Nanobody mutations against bacterial 50S ribosomal protein L30

Target, 50S ribosomal protein L30: MANTAGSRVLRITLKRSGIGCPRYQRETLRGLGLTRLGKTTTRHDSPSLQGRLRTVRHLIEVCEHES

Starting nanobody, numbered sequentially along the chain: QVQLVESGGGLVQAGGSLRLSCAASGNISNIQSVGWYRQTPGSQRELVATIDRDYGNWAGNTNYVDSVKGRFTISGDNAKNTVYLQMSSLKPEDTAVYYCNLITLDEYNKKVYVYWGQGTQVTVSS

Here is the predicted structure of the unmutated complex.
Amino acid sequence: MANTAGSRVLRITLKRSGIGCPRYQRETLRGLGLTRLGKTTTRHDSPSLQGRLRTVRHLIEVCEHES
Amino acid sequence: QVQLVESGGGLVQAGGSLRLSCAASGNISNIQSVGWYRQTPGSQRELVATIDRDYGNWAGNTNYVDSVKGRFTISGDNAKNTVYLQMSSLKPEDTAVYYCNLITLDEYNKKVYVYWGQGTQVTVSS
């Protein structure tokens, strides 16, 4: 059972292009809505999201959002 | 402004099903994601399921907490700004107040907005 602490919201920005990256990394960026350099999306934090962020951490910037 | 209205909660026997609805209304732009959370007295809210907005539709990733995988399904109605949580094979442990949460983003100013519904009670009897 995941004991997720509260409701965390993450703002995710694509900082480096996914061009030339393996398909699984490019598909991860698409699932995060990061379709162009500088694009920002916002998601609910979850263990599933953290796994996707780890896959592309070298391409993105992540900020916690205090709501 | 923006209002979220949850519905569909109630009392059900273990093994039963319920469908929760979260209807969003008002001046809504650039929806990012909707989540369902649940909370029991004395505990923090737990994320249950999320559905991401992709190209203006509810076609993005879905996510579930492990305890509900295979039993709960989150979906969205593109025409109504409404998100659903179909709950099947309900267990007494699923008893909680369920809250809908909506995230929007002002891309220009990088401003995130988070909205909560008032909650709907789900009670699963053994």

All structures and binding outcomes described here are computed predictions, not measurements.

1. What happens when the starting nanobody receives R53D in CDR2 and L105H in CDR3? Prediction: The pair is predicted to impair binding severely. In the parent, Arg53 only grazes the target's Arg43, while Leu105 rests against the target's Thr40. The new design cannot be placed reliably on the target. Either the charge reversal or the loss of a nonpolar contact could be responsible, and both mutations are dropped.

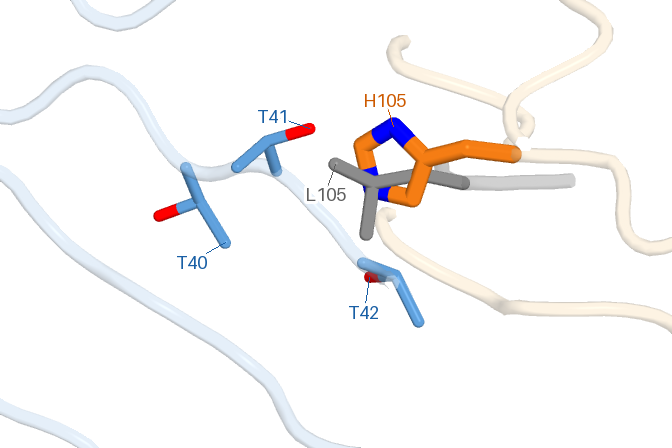
L105H near the target's Thr40, Thr41 and Thr42, with the old side chain in gray, the new one in orange and target residues in blue. Here and below, any dashes link polar atoms that lie close in one sampled model; some don't hold up in repeat predictions, and the text doesn't count them.

2. How does L105E fare on its own? Prediction: This mutation is predicted to be deleterious. Leucine's contact with the target's Thr40 gives way to an uncertain binding arrangement. Threonine offers a methyl group, which plausibly suits a nonpolar neighbor better than glutamate or the earlier histidine. Leu105 stays.

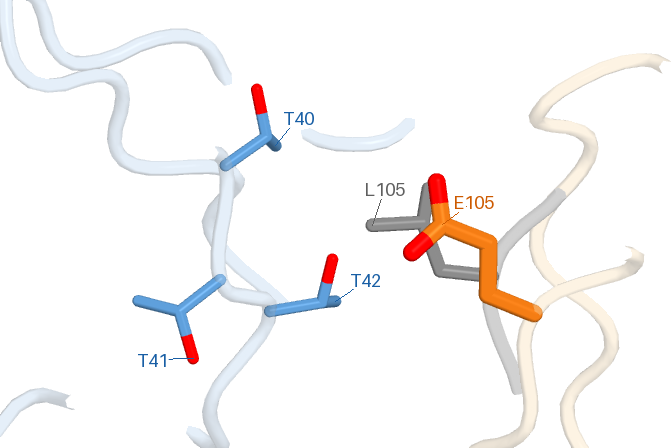
L105E beside the target's Thr40, Thr41 and Thr42.

3. What does D54L in CDR2 do? Prediction: It is predicted to improve binding greatly. Asp54 hardly reaches the target's Arg30, whereas Leu54 lies against Gly31 in the same helix. Glycine leaves the helix surface exposed, and leucine can probably cover it without the cost of stripping water from a charge. The binder's Arg53 also gains a backbone hydrogen bond with the target's Arg43, and its Asn63 meets Ser46, although its Asn61 loses a hydrogen bond to the Gly31 backbone. This design becomes the parent.

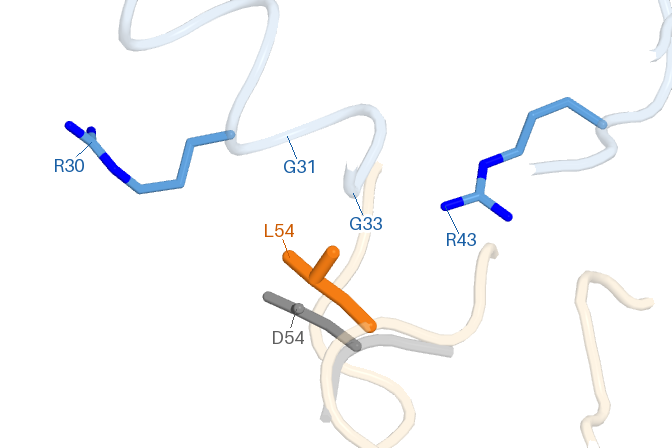
D54L with the target's Arg30, Gly31, Gly33 and Arg43.

4. What is the effect of V114S in CDR3? Prediction: The mutation is predicted to be beneficial. Val114 simply touches the target's Ser67, while Ser114 keeps that contact and adds a hydrogen bond, suggesting that a small hydroxyl side chain suits this polar partner. The binder's Asn101 gains hydrogen bonds with the target's Ser7 and His44, and its Gln32 reaches Thr41, while its Ile103 loses contact with Arg43. V114S is carried forward.

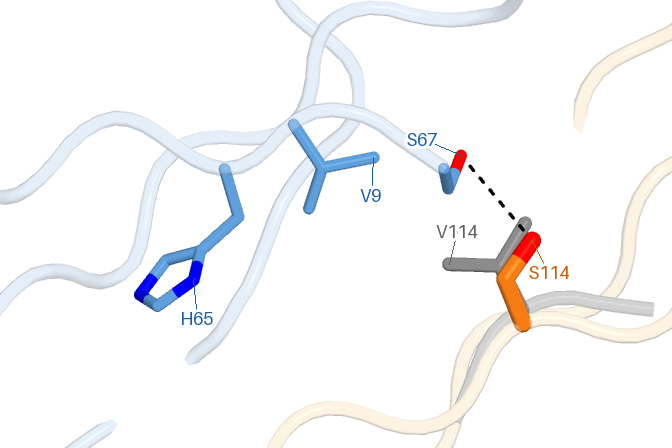
V114S among the target's Val9, His65 and Ser67.

5. How does S114N at the same position compare with the parent? Prediction: It is predicted to impair binding strongly. Asn114 still touches the target's Ser67 but makes no hydrogen bond to it. A few contacts appear elsewhere, while those from the binder's Gln32, Tyr55 and Asn101 to the target's Thr41, Thr35 and Ser7, respectively, disappear. Polarity alone seems insufficient, and the longer amide may fit poorly where serine fits well. Ser114 remains.

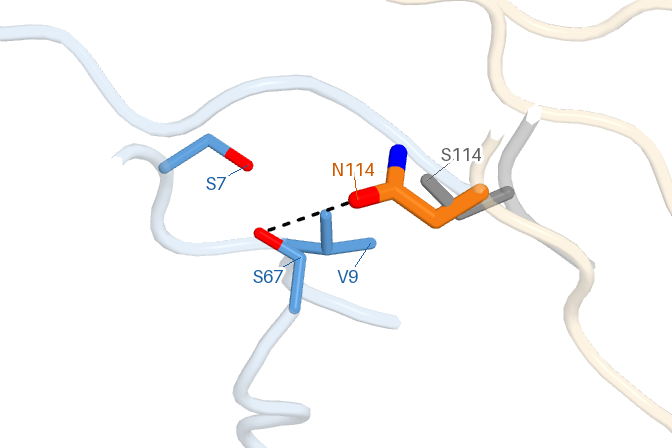
S114N near the target's Ser7, Val9 and Ser67.

6. What follows from combining Q32H in CDR1 with E107Y in CDR3? Prediction: Together they are predicted to be highly deleterious. The parent's Gln32 lies along the target's Thr41 and Thr42, hydrogen bonds to the Thr42 backbone, and uses its own backbone to bond with Arg43. The binder's Glu107 hydrogen bonds to the target's Thr40 backbone. No dependable complex emerges with the two rings in their place. Both mutations alter residues that engage a target strand, so neither can be singled out, and neither is kept.

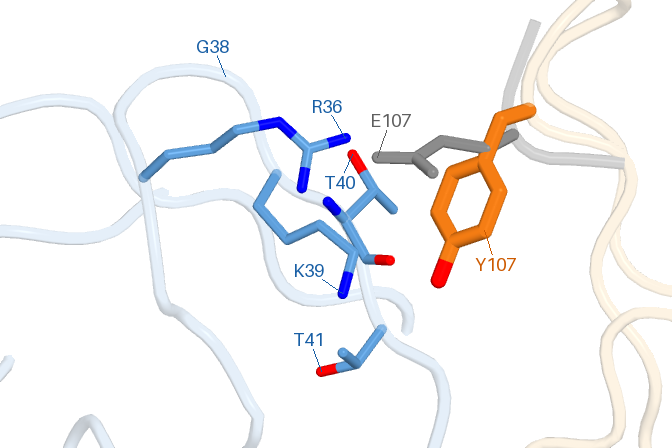
E107Y laid onto the parent's pose, near the target's Gly38, Lys39, Thr40 and Thr41.

7. What does S33R in CDR1 do? Prediction: Binding is predicted to be greatly impaired. Ser33 sits close to the target's Thr42, Arg43 and His44 with only marginal contact, and the arginine design has no well-defined docking position. A long, positive side chain may crowd this strand or be repelled by its Arg43. The parent is unchanged.

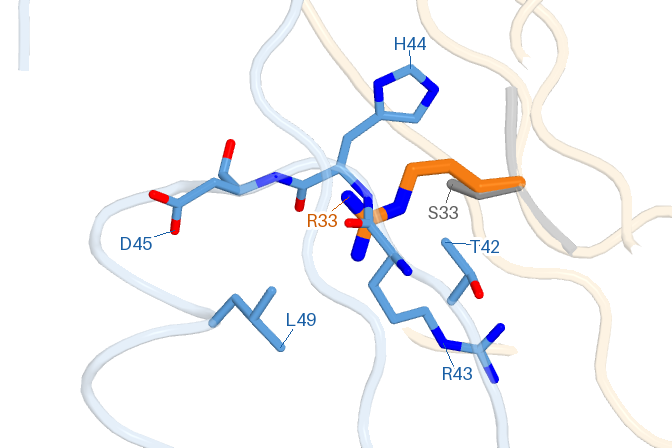
S33R laid onto the parent's pose, beside the target's Thr42, Arg43, His44 and Asp45.

8. How does the nanobody respond to G35N in CDR1? Prediction: The mutation is predicted to be strongly deleterious. Gly35 makes a backbone hydrogen bond with the target's His44, and with asparagine the complex is no longer modelled with confidence. Glycine's lack of a side chain probably lets His44 approach the binder's backbone, so Gly35 is retained.

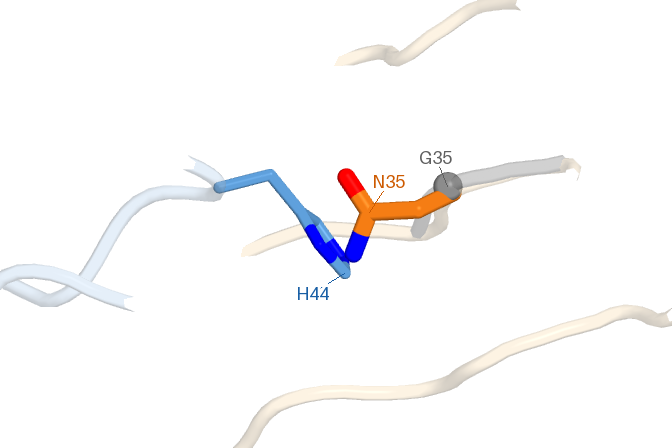
G35N laid onto the parent's pose, next to the target's His44.

9. What happens with I103R and E107R together in CDR3? Prediction: The combination is predicted to impair binding severely. The parent's Ile103 nestles among the target's Val9, Thr42 and His44, and its Glu107 bonds to the Thr40 backbone. The double mutant finds no convincing placement. Burying a charge at 103 is a plausible cause, as is adding positive charge against an arginine-rich target, but the two mutations are not separated. Both are discarded.

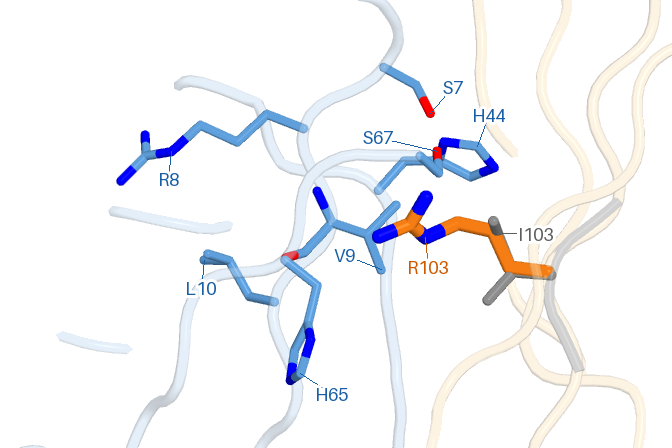
I103R laid onto the parent's pose, among target residues including Ser7, Val9, His44 and Ser67.

10. What comes of pairing T50N in CDR2 with I103L in CDR3? Prediction: This design is predicted to improve binding. Asn50 touches the target's His44 as threonine did. Leu103 keeps isoleucine's contacts with the target's Val9, Thr42 and His44 and adds Arg43, while the binder's framework Leu47 now meets His44. Closer packing around this strand may outweigh the losses: hydrogen bonds from the binder's Tyr55 and Asn101 to the target's Arg30 and Ser7, and a contact between its Asn63 and the target's Ser46. The credit cannot be divided, and both mutations enter the parent.

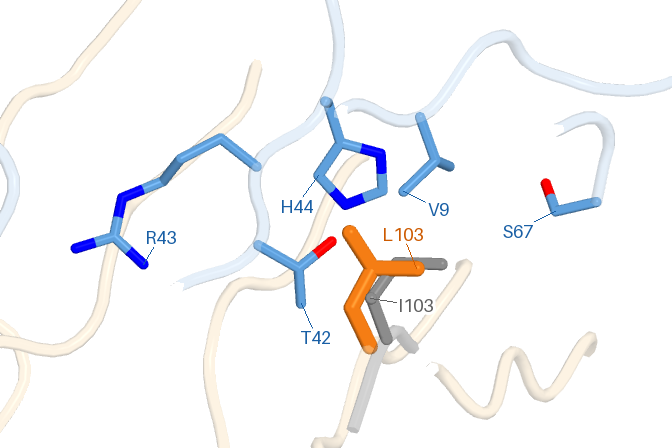
I103L with the target's Val9, Thr42, Arg43, His44 and Ser67.

11. What is the effect of following with L103F? Prediction: It is predicted to be highly deleterious. Phe103 keeps the target's Val9 and His44 and reaches Ser67, but gives up leucine's contacts with Thr42 and Arg43. The binder's Lys110 gains a hydrogen bond to the target's Thr40. The site appears to suit a branched aliphatic side chain better than a larger, flat ring, and Leu103 stays.

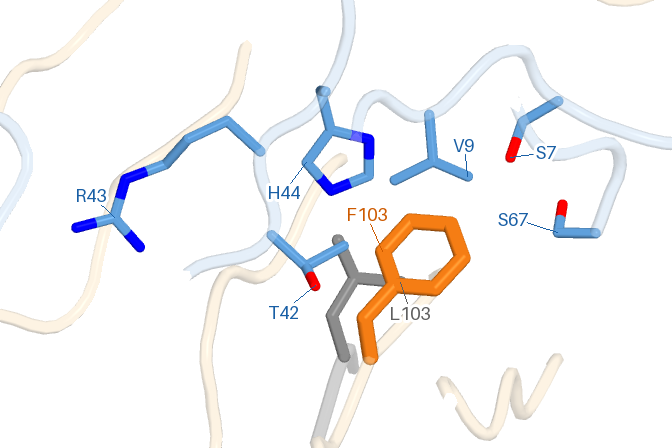
L103F among the target's Val9, Thr42, Arg43, His44 and Ser67.

12. How does E107A in CDR3 fare? Prediction: The mutation is predicted to be neutral. In the current parent, Glu107 only brushes the target's Lys39 and Thr40, and Ala107 makes no lasting contact. Glutamate thus seems dispensable here, although that does not show whether the bulkier tyrosine or arginine would be tolerated alone. The parent stands.

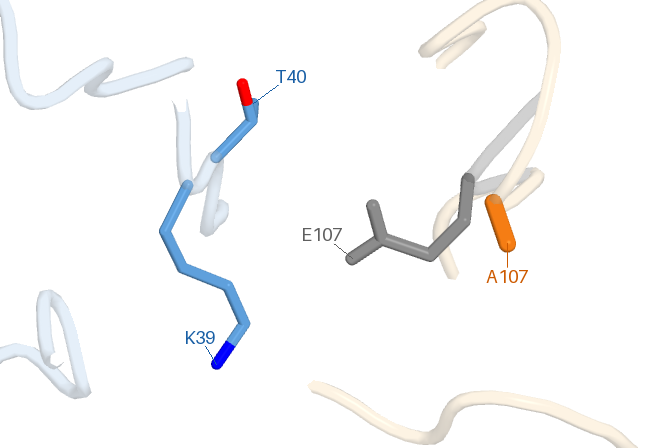
E107A near the target's Lys39 and Thr40.

13. What does K110Y in CDR3 do? Prediction: It is predicted to leave binding about the same. Lysine and tyrosine both lean on the target's Thr40 and hydrogen bond through their backbone to its Arg11. A backbone bond needs no particular side chain, which may explain the tolerance. Lys110 is kept.

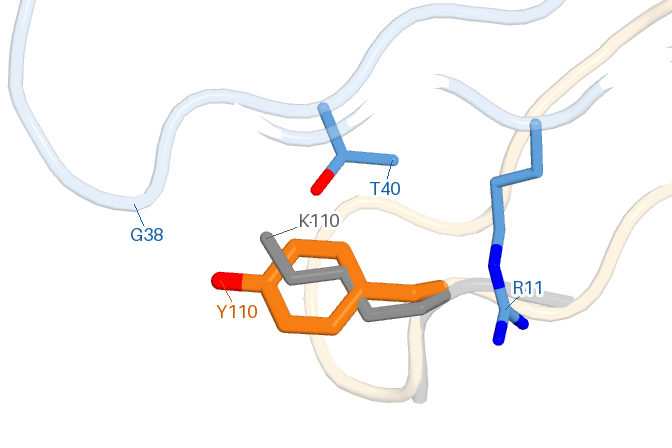
K110Y with the target's Arg11, Gly38 and Thr40.

14. What is the result of N101A in CDR3? Prediction: The effect on binding is predicted to be neutral. Asn101 rests against the target's His44, while Ala101 forms a backbone hydrogen bond with it instead. The binder's Leu54 loses its contact with the target's Gly31. These changes may offset one another, and the amide does not appear essential. The mutation is not adopted.

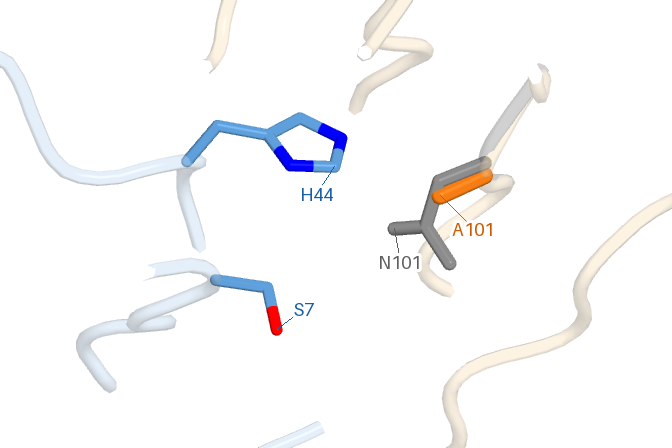
N101A beside the target's Ser7 and His44.

15. What happens when Y55S in CDR2 accompanies K110R in CDR3? Prediction: The pair is predicted to make little difference to binding. Tyr55 lies against the target's Arg30 and Thr35, whereas Ser55 has no stable contact. Arg110 preserves the backbone bond to the target's Arg11 and trades lysine's contact with Thr40 for one with Arg11, bringing two positive charges close. Both positions may be permissive, though opposing effects could also cancel. The parent is retained.

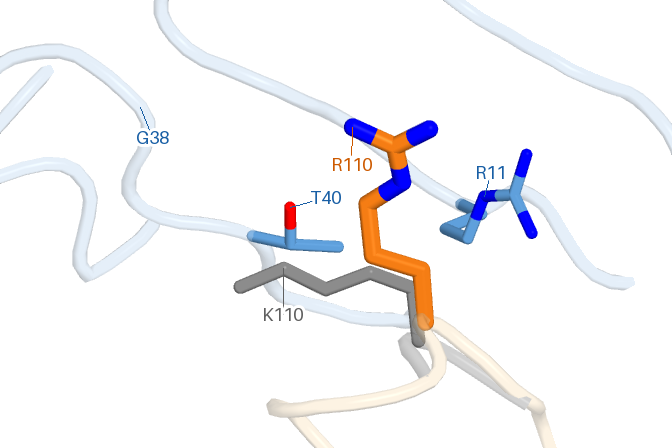
K110R near the target's Arg11, Gly38 and Thr40.

16. How does Y55W perform by itself? Prediction: This mutation is predicted to be neutral. Trp55 covers the same target residues as tyrosine, Arg30 and Thr35, and the binder's Asn101 gains a backbone hydrogen bond with the target's His44. Taken with the serine design, this suggests that ring size at 55 matters little. Tyr55 remains.

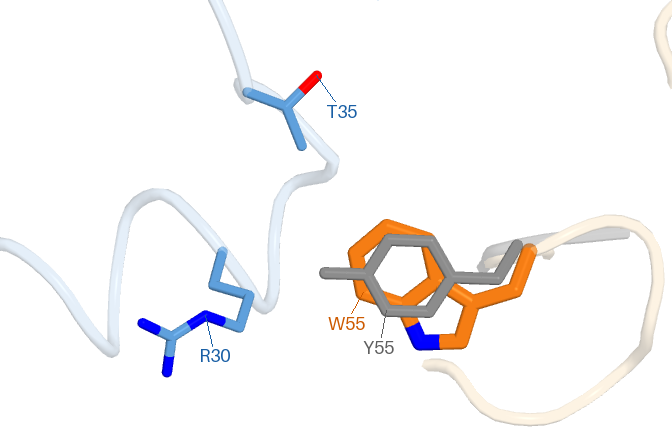
Y55W against the target's Arg30 and Thr35.

17. What follows from D52Q in CDR2 together with K110H in CDR3? Prediction: The two are predicted to impair binding greatly. The parent's Asp52 sits against the target's Arg43 in a salt bridge, which uncharged glutamine cannot form, and its Lys110 engages the target's Arg11 and Thr40. The new design yields no trustworthy arrangement. Since position 110 accepts tyrosine and arginine, the lost salt bridge is the likelier cause, though D52Q is not tested alone. Neither mutation is kept.

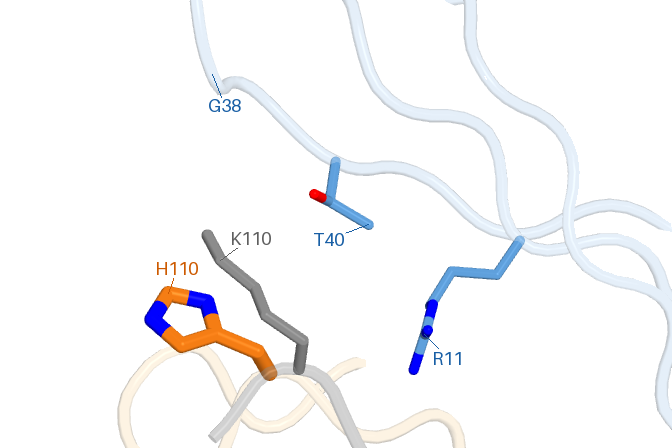
K110H laid onto the parent's pose, near the target's Arg11, Gly38 and Thr40.

The best design overall is design 10, which carries T50N, D54L, I103L and V114S. It is predicted to bind far better than the starting nanobody, with a confidently modelled interface.

Final nanobody: QVQLVESGGGLVQAGGSLRLSCAASGNISNIQSVGWYRQTPGSQRELVANIDRLYGNWAGNTNYVDSVKGRFTISGDNAKNTVYLQMSSLKPEDTAVYYCNLLTLDEYNKKVYSYWGQGTQVTVSS

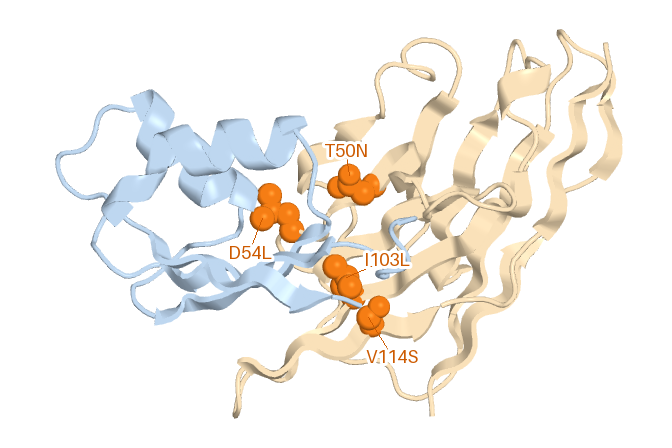
The whole final complex, with the target in pale blue, the binder in pale orange and side chains that differ from the start as orange spheres.

What does this target want from a binder? The predictions favor a close fit along the target's strand from Thr40 to His44. The binder's Gln32 hydrogen bonds to Thr42 and Arg43, and its Asp52 offers Arg43 a negative charge. The target's His44 is surrounded by the binder's Gly35, Tyr37, Leu47, Asn50, Asn101 and Leu103. On the binder, the favored choices are glycine at 35, a small residue at 33, a branched aliphatic residue at 103, and leucine at 105 facing the target's Thr40.

Away from that strand, the predictions favor leucine at binder position 54, over the target's Gly31, and serine at 114, beside the target's Ser67, although that serine's hydrogen bond is absent from the final model. Binder positions 55, 101, 107 and 110 each tolerate some substitution without a predicted gain.

The predictions argue against added bulk at binder positions 33 and 35, an aromatic ring at 103, glutamate at 105 and asparagine at 114. Less certainly, because the evidence comes from paired mutations, they also discourage replacing the binder's Gln32, placing a charge at 103 or removing the negative charge at 52.